# Nanobody substitutions at the surface of an acyl carrier protein

The target is a bacterial acyl carrier protein, a small protein that shuttles acyl intermediates between enzymes.

Target sequence: MQTIKQFFINIDRADIDENSKNLLSDDIIDSIDIMALVSEIEKYYKKPLDAKYIIAENFESFENIKKMIEQAMQ

The site combines hydrophobic side chains with nearby charged residues, spread over helices and loops.

Starting nanobody sequence: QGQLVESGGGLVQPGGSLRLSCADAGSGSRTLVMGWYRQAPGKERELVARISRSGGIRYADFVKGRFTISRDNAKSTLYLQMNSLKPEDTAMYYCAKVVEDEGGQLKLYWGQGTRVTVSA

In silico complex, binder last:
Amino acid sequence: MQTIKQFFINIDRADIDENSKNLLSDDIIDSIDIMALVSEIEKYYKKPLDAKYIIAENFESFENIKKMIEQAMQ
Amino acid sequence: QGQLVESGGGLVQPGGSLRLSCADAGSGSRTLVMGWYRQAPGKERELVARISRSGGIRYADFVKGRFTISRDNAKSTLYLQMNSLKPEDTAMYYCAKVVEDEGGQLKLYWGQGTRVTVSA
């Protein structure tokens, strides 16, 4: 969770924390924020995030982002 | 086809204005958001402004009311009106869009950029 928090900080969204839910569905973030997060994730893990994971559902919460990373990066 | 073509950059004095245009040749795509980014020499690319499909607008803090993003849907063109320009605004300005394909995948497309130089 701290790593994911740092990703949001790096894209100038330090206002978002692990308690935030429905991030895209409630317009808390947009798809530009999602693509910025993808870039941060790829920088951190030093490998591309497969395009099949870049769907709205995977970015709705810290838990969803964490599960996506576990599937895609390990 | 995610072709974005920027125009309208140039050399301008401090306090001046420029209007950037971004023509979106990729008709038929489901575009979720369009935006303007900039990259100054030696710096990372940063968001300037964006406008969503529903019309929601967000600006970076450094804009401070000086720039206005708009979209002409009939012309498939995104605009950035830049007023009160400062030397710090000198950068390559890029148009970007995020598209959702039929499979629900989100894809980010970039234009080639248009140069803005603000100096006496």
């Amino acid at each position: 969770m701290q790593t994911i928090k740092q990703f949001f900080i790096n894209i100038d969204r330090a206002d978002i924390d692990e308690n935030s839910k429905n991030l895209l569905s409630d317009d808390i973030i947009d798809s530009i924020d999602i693509m910025a997060l993808v870039s941060e994730i790829e920088k951190y893990y030093k490998k591309p995030l497969d395009a099949k994971y870049i769907i709205a559902e995977n970015f709705e919460s810290f838990e969803n982002i964490k599960k996506m990373i576990e599937q895609a990066m390990q | 086809q995610g072709q974005l073509v920027e125009s309208g950059g140039g050399l301008v004095q401090p306090g001046g204005s420029l209007r950037l245009s971004c023509a979106d040749a990729g008709s038929g795509s489901r575009t979720l958001v369009m935006g303007w980014y900039r990259q100054a020499p030696g710096k990372e690319r940063e968001l300037v402004a964006r406008i969503s499909r529903s019309g929601g607008i967000r600006y970076a803090d450094f804009v401070k009311g000086r720039f206005t993003i708009s979209r002409d849907n009939a012309k498939s063109t995104l605009y950035l009106q830049m007023n009160s320009l400062k030397p710090e605004d000198t950068a390559m300005y890029y148009c970007a869009k995020v598209v959702e394909d039929e499979g629900g995948q989100l894809k980010l497309y970039w234009g080639q950029g248009t140069r803005v130089t603000v100096s006496a």

On the target, Ser31, Ile32, Ile34 and Met35 form a helical patch, flanked by Asp27, Asp30, Asp33, Arg13 and the stretch from Ala51 to Ala56. Numbering is sequential along each chain and follows no antibody scheme. All structures and effects on binding here are computed, and none is measured. Each mutant is compared with its parent, the best design so far.

## CDR3 and CDR1 contacts

Problem: The binder's Gly103, in CDR3, has no steady contact with the target. What does G103Y do?

Solution: Predicted affinity rises sharply, and this mutant becomes the parent. Tyr103 only grazes the target's Ile55, so direct contacts do not explain the size of the gain.

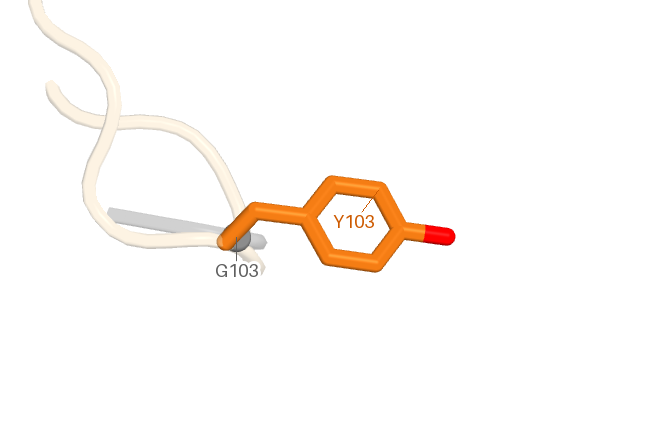
G103Y is shown with the old side chain gray and the new one orange; target residues, blue in close-ups, are too distant to appear here. Dashes in these pictures mark polar contacts in a single prediction; a bond that most other predictions lack is treated as absent in the text.

Problem: Gln105 in CDR3 rests against the target's Ala51 and Lys52. How does Q105A fare?

Solution: It is a much poorer predicted binder, and the parent stays. No reliable bound arrangement emerges, so new contacts cannot be described. Alanine may be too small to cover the surface around Ala51.

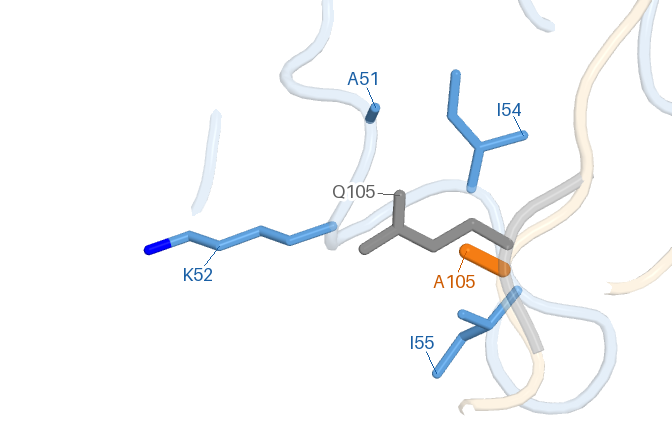
Q105A is shown with target residues Ala51, Lys52, Ile54 and Ile55.

Problem: Gly35 in CDR1 lightly brushes the target's Ile32. What follows from G35F?

Solution: The modelled interface deteriorates severely, and the substitution is dropped. The mutant cannot be placed on the target with confidence. Plausibly, a phenyl ring finds no room where glycine sat, crowding either Ile32 or the nanobody's own loops.

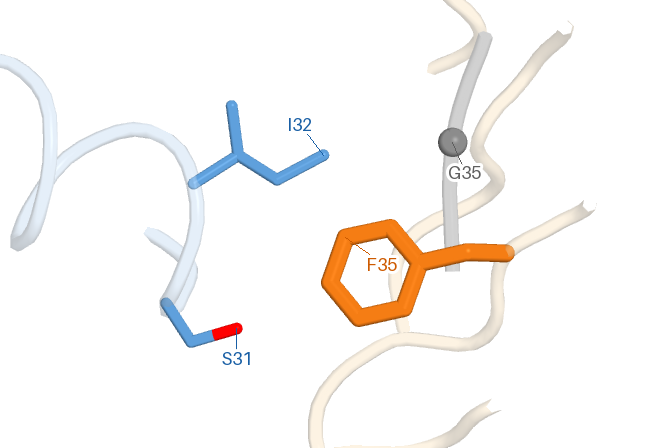
G35F appears beside the target's Ser31 and Ile32.

Problem: Val33 in CDR1 lies against the target's Ser31 and Ile32, and Gln105 in CDR3 against Ala51 and Lys52. What happens with V33I and Q105V together?

Solution: Predicted affinity falls steeply, so the parent is kept. The binding geometry is uncertain. Isoleucine's extra carbon might overfill a close fit against the helix, but this mutant cannot separate the two substitutions.

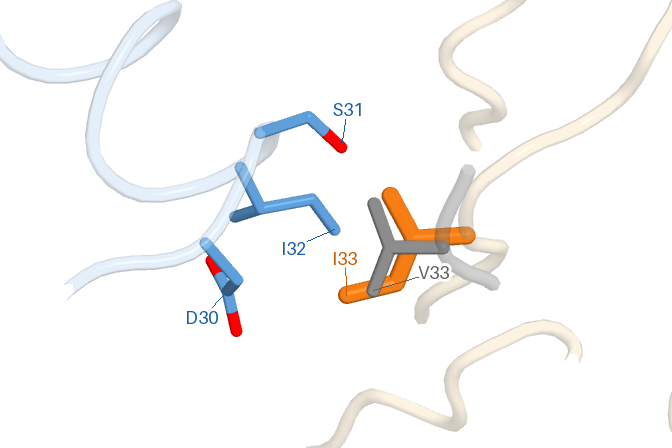
V33I is drawn with target residues Asp30, Ser31 and Ile32.

Problem: V33E and Q105L replace the same binder residues, Val33 on the target's Ser31 and Ile32, and Gln105 on Ala51 and Lys52. How does this pair compare with the parent?

Solution: The mutant is a far poorer predicted binder and is set aside. Glu33 touches and hydrogen-bonds to the target's Ser31, but leaves Ile32 and sits near Asp30. Leu105 meets the target's Lys52 and Ile55.

Elsewhere, the binder gains a hydrogen bond from Ser54 to Asp27, a salt bridge from Arg58 to Asp30 and a backbone hydrogen bond from Gly104 to Ala56. It loses the packing of its Leu32 on Ser31 and its Arg58 on Arg13, along with the salt bridge from its Arg50 to Asp33. Repulsion between Glu33 and Asp30 may outweigh the new bonds, although Leu105 could also contribute.

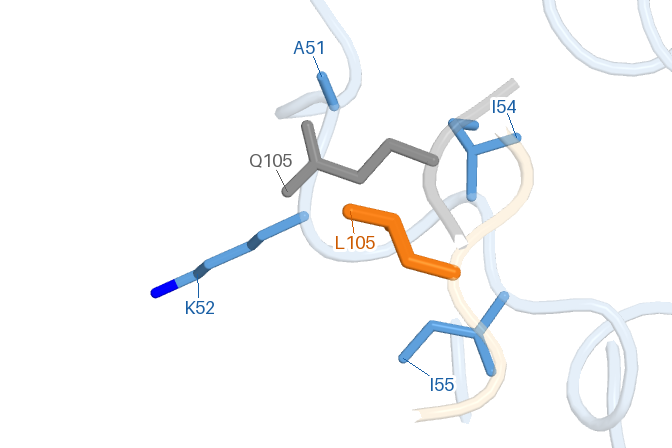
Q105L is shown among the target's Ala51, Lys52, Ile54 and Ile55.

Problem: Arg30 in CDR1 makes no lasting target contact, while the binder's Gln105 touches Ala51 and Lys52. What results from R30G with Q105A?

Solution: Predicted affinity falls a long way, and the parent remains. No dependable complex is obtained. Q105A causes a large loss alone and could account for this one; R30G does not rescue it.

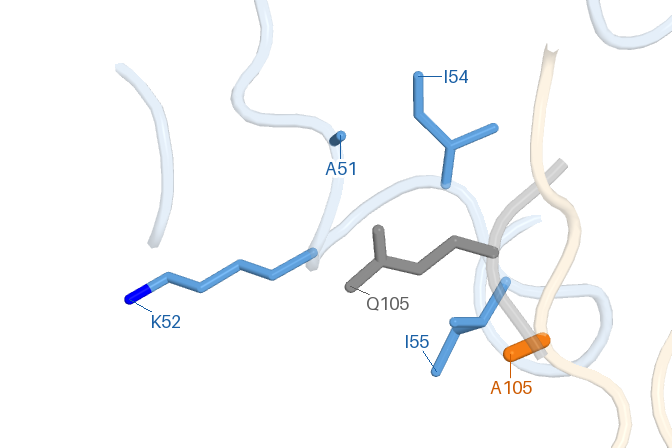
Q105A appears with the target's Ala51, Lys52, Ile54 and Ile55.

## CDR2 and the helical patch

Problem: Arg58 in CDR2 forms a salt bridge with the target's Asp33 and lies against its Arg13, despite their like charges. What is the effect of R58K?

Solution: The modelled interface deteriorates greatly, so arginine stays. Lys58 remains near the positive charge of Arg13, with neither the packing nor the salt bridge. Charge alone seems insufficient here: arginine's flat guanidinium group can stack and share hydrogen bonds in ways that lysine's amine cannot.

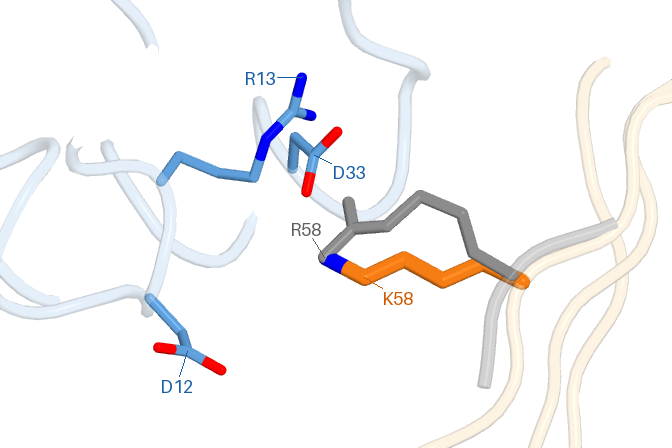
R58K is drawn with target residues Asp12, Arg13 and Asp33.

Problem: Val33 in CDR1 contacts the target's Ser31 and Ile32, whereas Ile57 in CDR2 has no regular partner on the target. How do V33P and I57T perform together?

Solution: This is a poorer predicted binder, and neither substitution is kept. Pro33 retains Ile32 but loses Ser31, and Thr57 makes no steady contact. The binder's Leu32 also leaves Ser31, while its Arg50 comes near the target's like-charged Arg13. Proline may distort the CDR1 backbone, though an effect of I57T cannot be excluded.

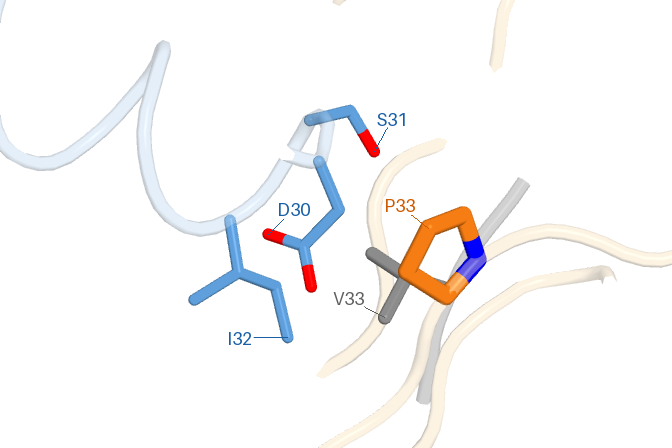
V33P is shown beside the target's Asp30, Ser31 and Ile32.

Problem: Gly56 in CDR2 has no consistent target contact, and Leu108 in CDR3 sits on the target's Met35. What do G56I and L108M do?

Solution: Predicted affinity rises, and both substitutions join G103Y in the parent. Ile56 reaches the target's Asp27, and Met108 keeps the Met35 contact. Added packing at position 56 or a more flexible fit at 108 could be responsible. The binder's Arg58 loses its salt bridge to Asp33, which suggests that this bond is not the whole reason arginine suits that position.

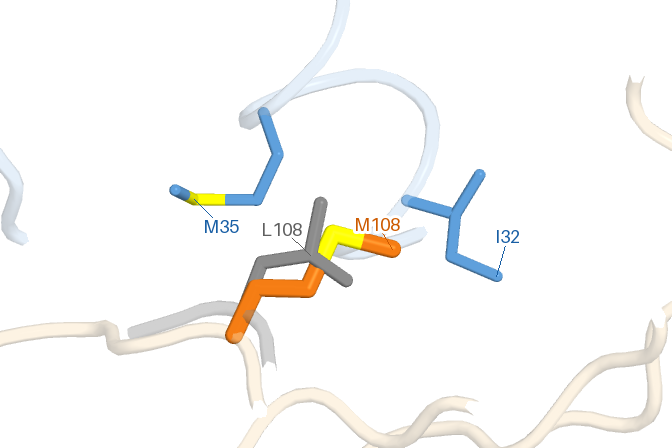
L108M appears with target residues Ile32 and Met35.

## Around the target's Ile54 and Arg13

Problem: In CDR3, Gln105 touches the target's Ala51 and Lys52. Its neighbour Leu106 nestles against the target's Ile34, Ile54 and Ile55, with a backbone hydrogen bond to Ile54. What comes of Q105W with L106M?

Solution: The modelled interface deteriorates, leaving the parent in place. Trp105 and Met106 preserve all those contacts, and Met106 adds the target's Ala56. The contacts therefore do not explain the loss, and neither substitution can be singled out.

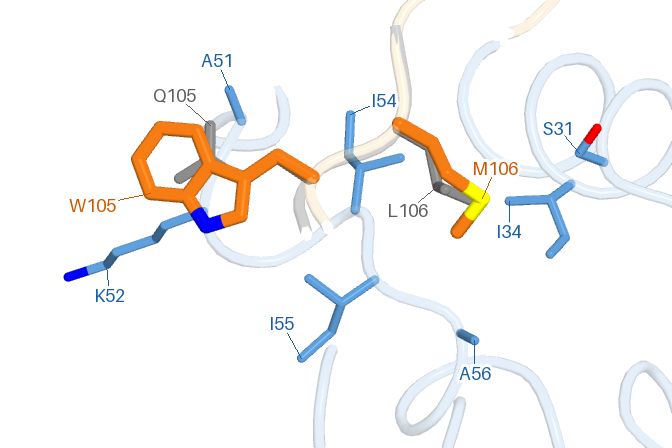
Q105W and L106M are shown with target residues including Ile34, Ala51, Lys52, Ile54 and Ala56.

Problem: The binder's Arg58 now simply lies near the target's like-charged Arg13, and Gly104 in CDR3 skims the target's Ile54, Ile55 and Ala56. How does R58Q with G104M turn out?

Solution: It is a much poorer predicted binder and is not carried forward. Gln58 has no stable target contact, and Met104 skims the same residues as glycine. Easing a possible repulsion is evidently not enough. The cost may come from losing arginine's reach, glycine's backbone freedom or both; the contacts do not settle it.

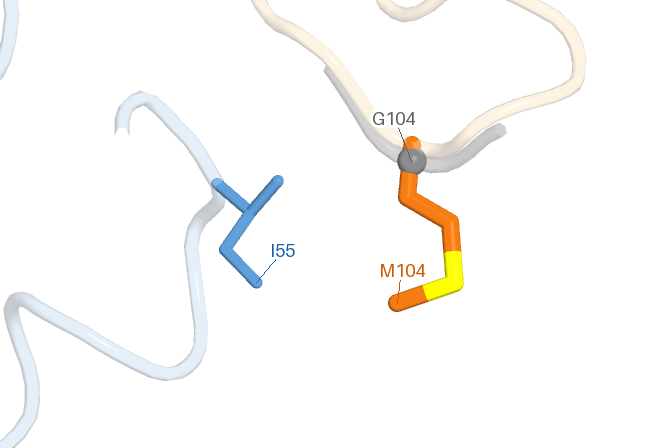
G104M is drawn next to the target's Ile55.

Problem: The binder's Gly104 lightly touches the target's Ile54, Ile55 and Ala56, while Leu106 contacts Ile34, Ile54 and Ile55 and bonds to the Ile54 backbone. What happens with G104V and L106Y?

Solution: Predicted affinity falls sharply, and the parent stands. Val104 brushes only Ile54 and Ile55. Tyr106 keeps the backbone bond but now lies against the target's Leu24, Ser31, Ile34 and Ala56. The binder's Val33 gains contact with Asp30, and its framework Leu47 loses Ile32. Branched valine may strain the loop, or the tyrosine hydroxyl may be costly to bury.

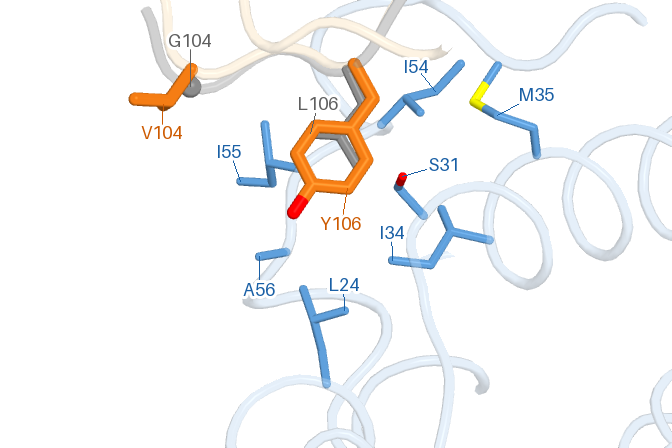
G104V and L106Y appear with target residues including Leu24, Ser31, Ile34, Ile54 and Ala56.

Problem: L106F alone replaces the CDR3 leucine that meets the target's Ile34, Ile54 and Ile55. What is the result?

Solution: Predicted affinity is about unchanged, and the parent keeps leucine. Like tyrosine, Phe106 contacts the target's Leu24, Ser31, Ile34 and Ala56 and holds the backbone bond to Ile54. The binder's Leu47 again loses Ile32. A ring thus seems tolerated, which points to Val104 or the hydroxyl as the likelier difficulty in the preceding mutant.

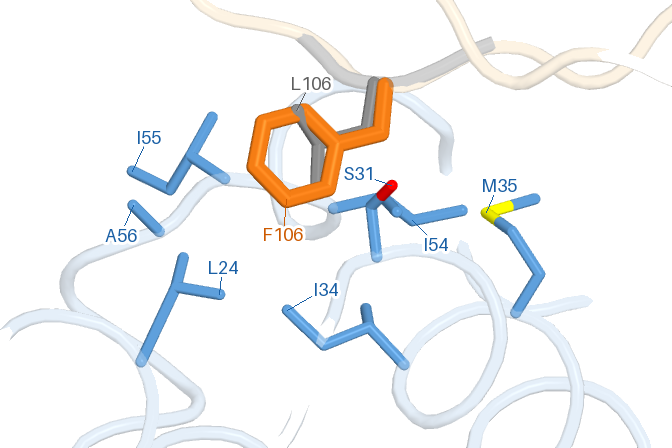
L106F is shown with target residues including Leu24, Ser31, Ile34, Ile54 and Ala56.

## The target's aspartates and Ala51

Problem: Ser54 in CDR2 makes only glancing contact with the target's Asp27, and Gln105 in CDR3 rests on Ala51 and Lys52. How does S54R with Q105V fare?

Solution: The modelled interface improves, and this mutant becomes the parent. Arg54 lies against Asp27 and forms a salt bridge with it, while Val105 keeps Ala51. The new charge pairing is a plausible cause, though neither substitution is tested alone. Valine is acceptable at 105 in this setting, which casts more suspicion on V33I in the earlier pairing.

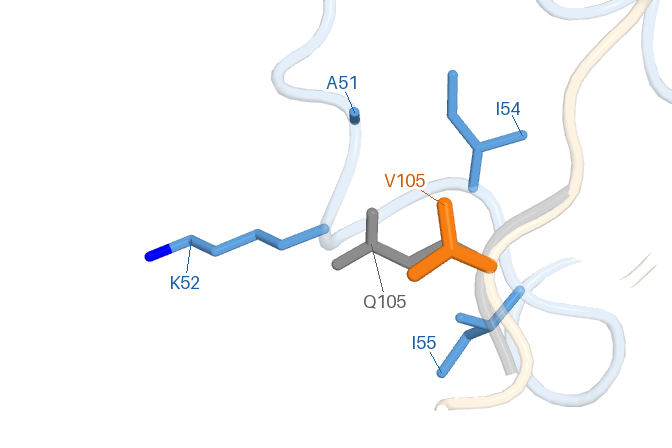
Q105V is drawn with the target's Ala51, Lys52, Ile54 and Ile55.

Problem: Arg50 in CDR2 presses against the target's Asp30 and Ile32 and forms salt bridges with Asp30 and Asp33. The binder's Arg58 lies against Arg13 in this parent. What do R50T and R58K do together?

Solution: They give a far poorer predicted binder, so both arginines stay. Thr50 retains only Ile32, and Lys58 sits near Arg13 without packing against it. Losing the salt bridges probably hurts, but R58K alone is very costly in an earlier parent, so the share due to R50T is unknown.

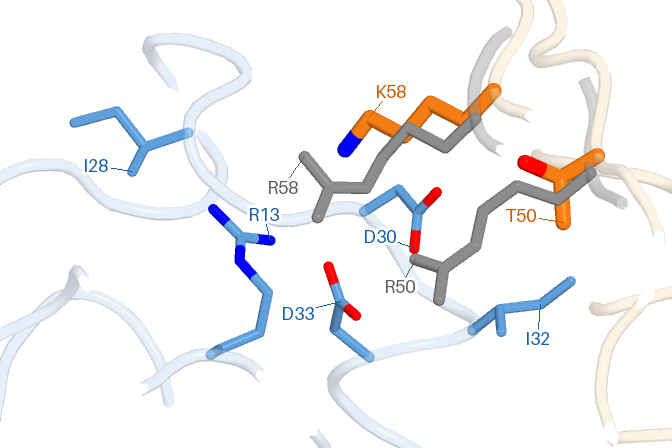
R50T and R58K appear with the target's Arg13, Ile28, Asp30, Ile32 and Asp33.

Problem: Val105 in CDR3 sits against the target's Ala51. What is the effect of V105M?

Solution: Predicted affinity falls, and valine is retained. Met105 only grazes the target's Ala51, Lys52, Ile54 and Ile55, although the binder's Leu106 gains packing on Ile55. A snug contact at Ala51 may be worth more than loose contacts spread by a flexible chain.

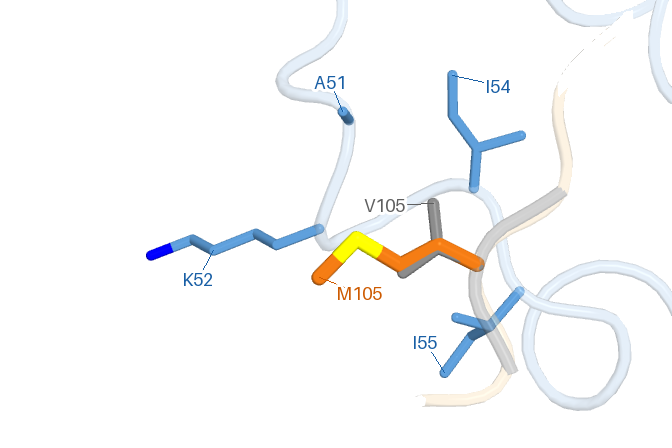
V105M is shown with target residues Ala51, Lys52, Ile54 and Ile55.

## The whole interface

The best design overall carries S54R, G56I, G103Y, Q105V and L108M, and is a far better predicted binder than the starting nanobody.

Final sequence: QGQLVESGGGLVQPGGSLRLSCADAGSGSRTLVMGWYRQAPGKERELVARISRRGIIRYADFVKGRFTISRDNAKSTLYLQMNSLKPEDTAMYYCAKVVEDEYGVLKMYWGQGTRVTVSA

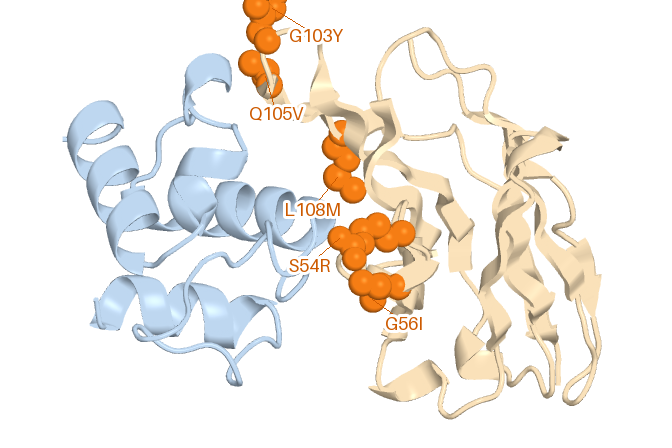
The final complex is shown with the target pale blue, the binder pale orange and the side chains that differ from the start as orange spheres.

Over the target's helical patch, the predictions favor hydrophobic cover from the binder's Leu32, Val33, Val98 and Met108, although positions 32 and 98 are never varied. In CDR3, they favor leucine or phenylalanine at 106, with a backbone hydrogen bond to the target's Ile54, and valine or glutamine at 105 against Ala51. Tyr103 is strongly favored for reasons its contacts leave unexplained.

Facing the charged residues, the predictions favor an arginine-rich CDR2. Arg50 pairs with the target's Asp30 and Asp33, Arg54 and Ile56 meet Asp27, and Arg58 lies against Arg13.

The clearest things to avoid in the binder, on these predictions, are phenylalanine at 35, lysine at 58, and alanine or methionine at 105. Replacing its Val33, Arg50 or Gly104 also looks unfavorable, though that evidence comes only from paired substitutions.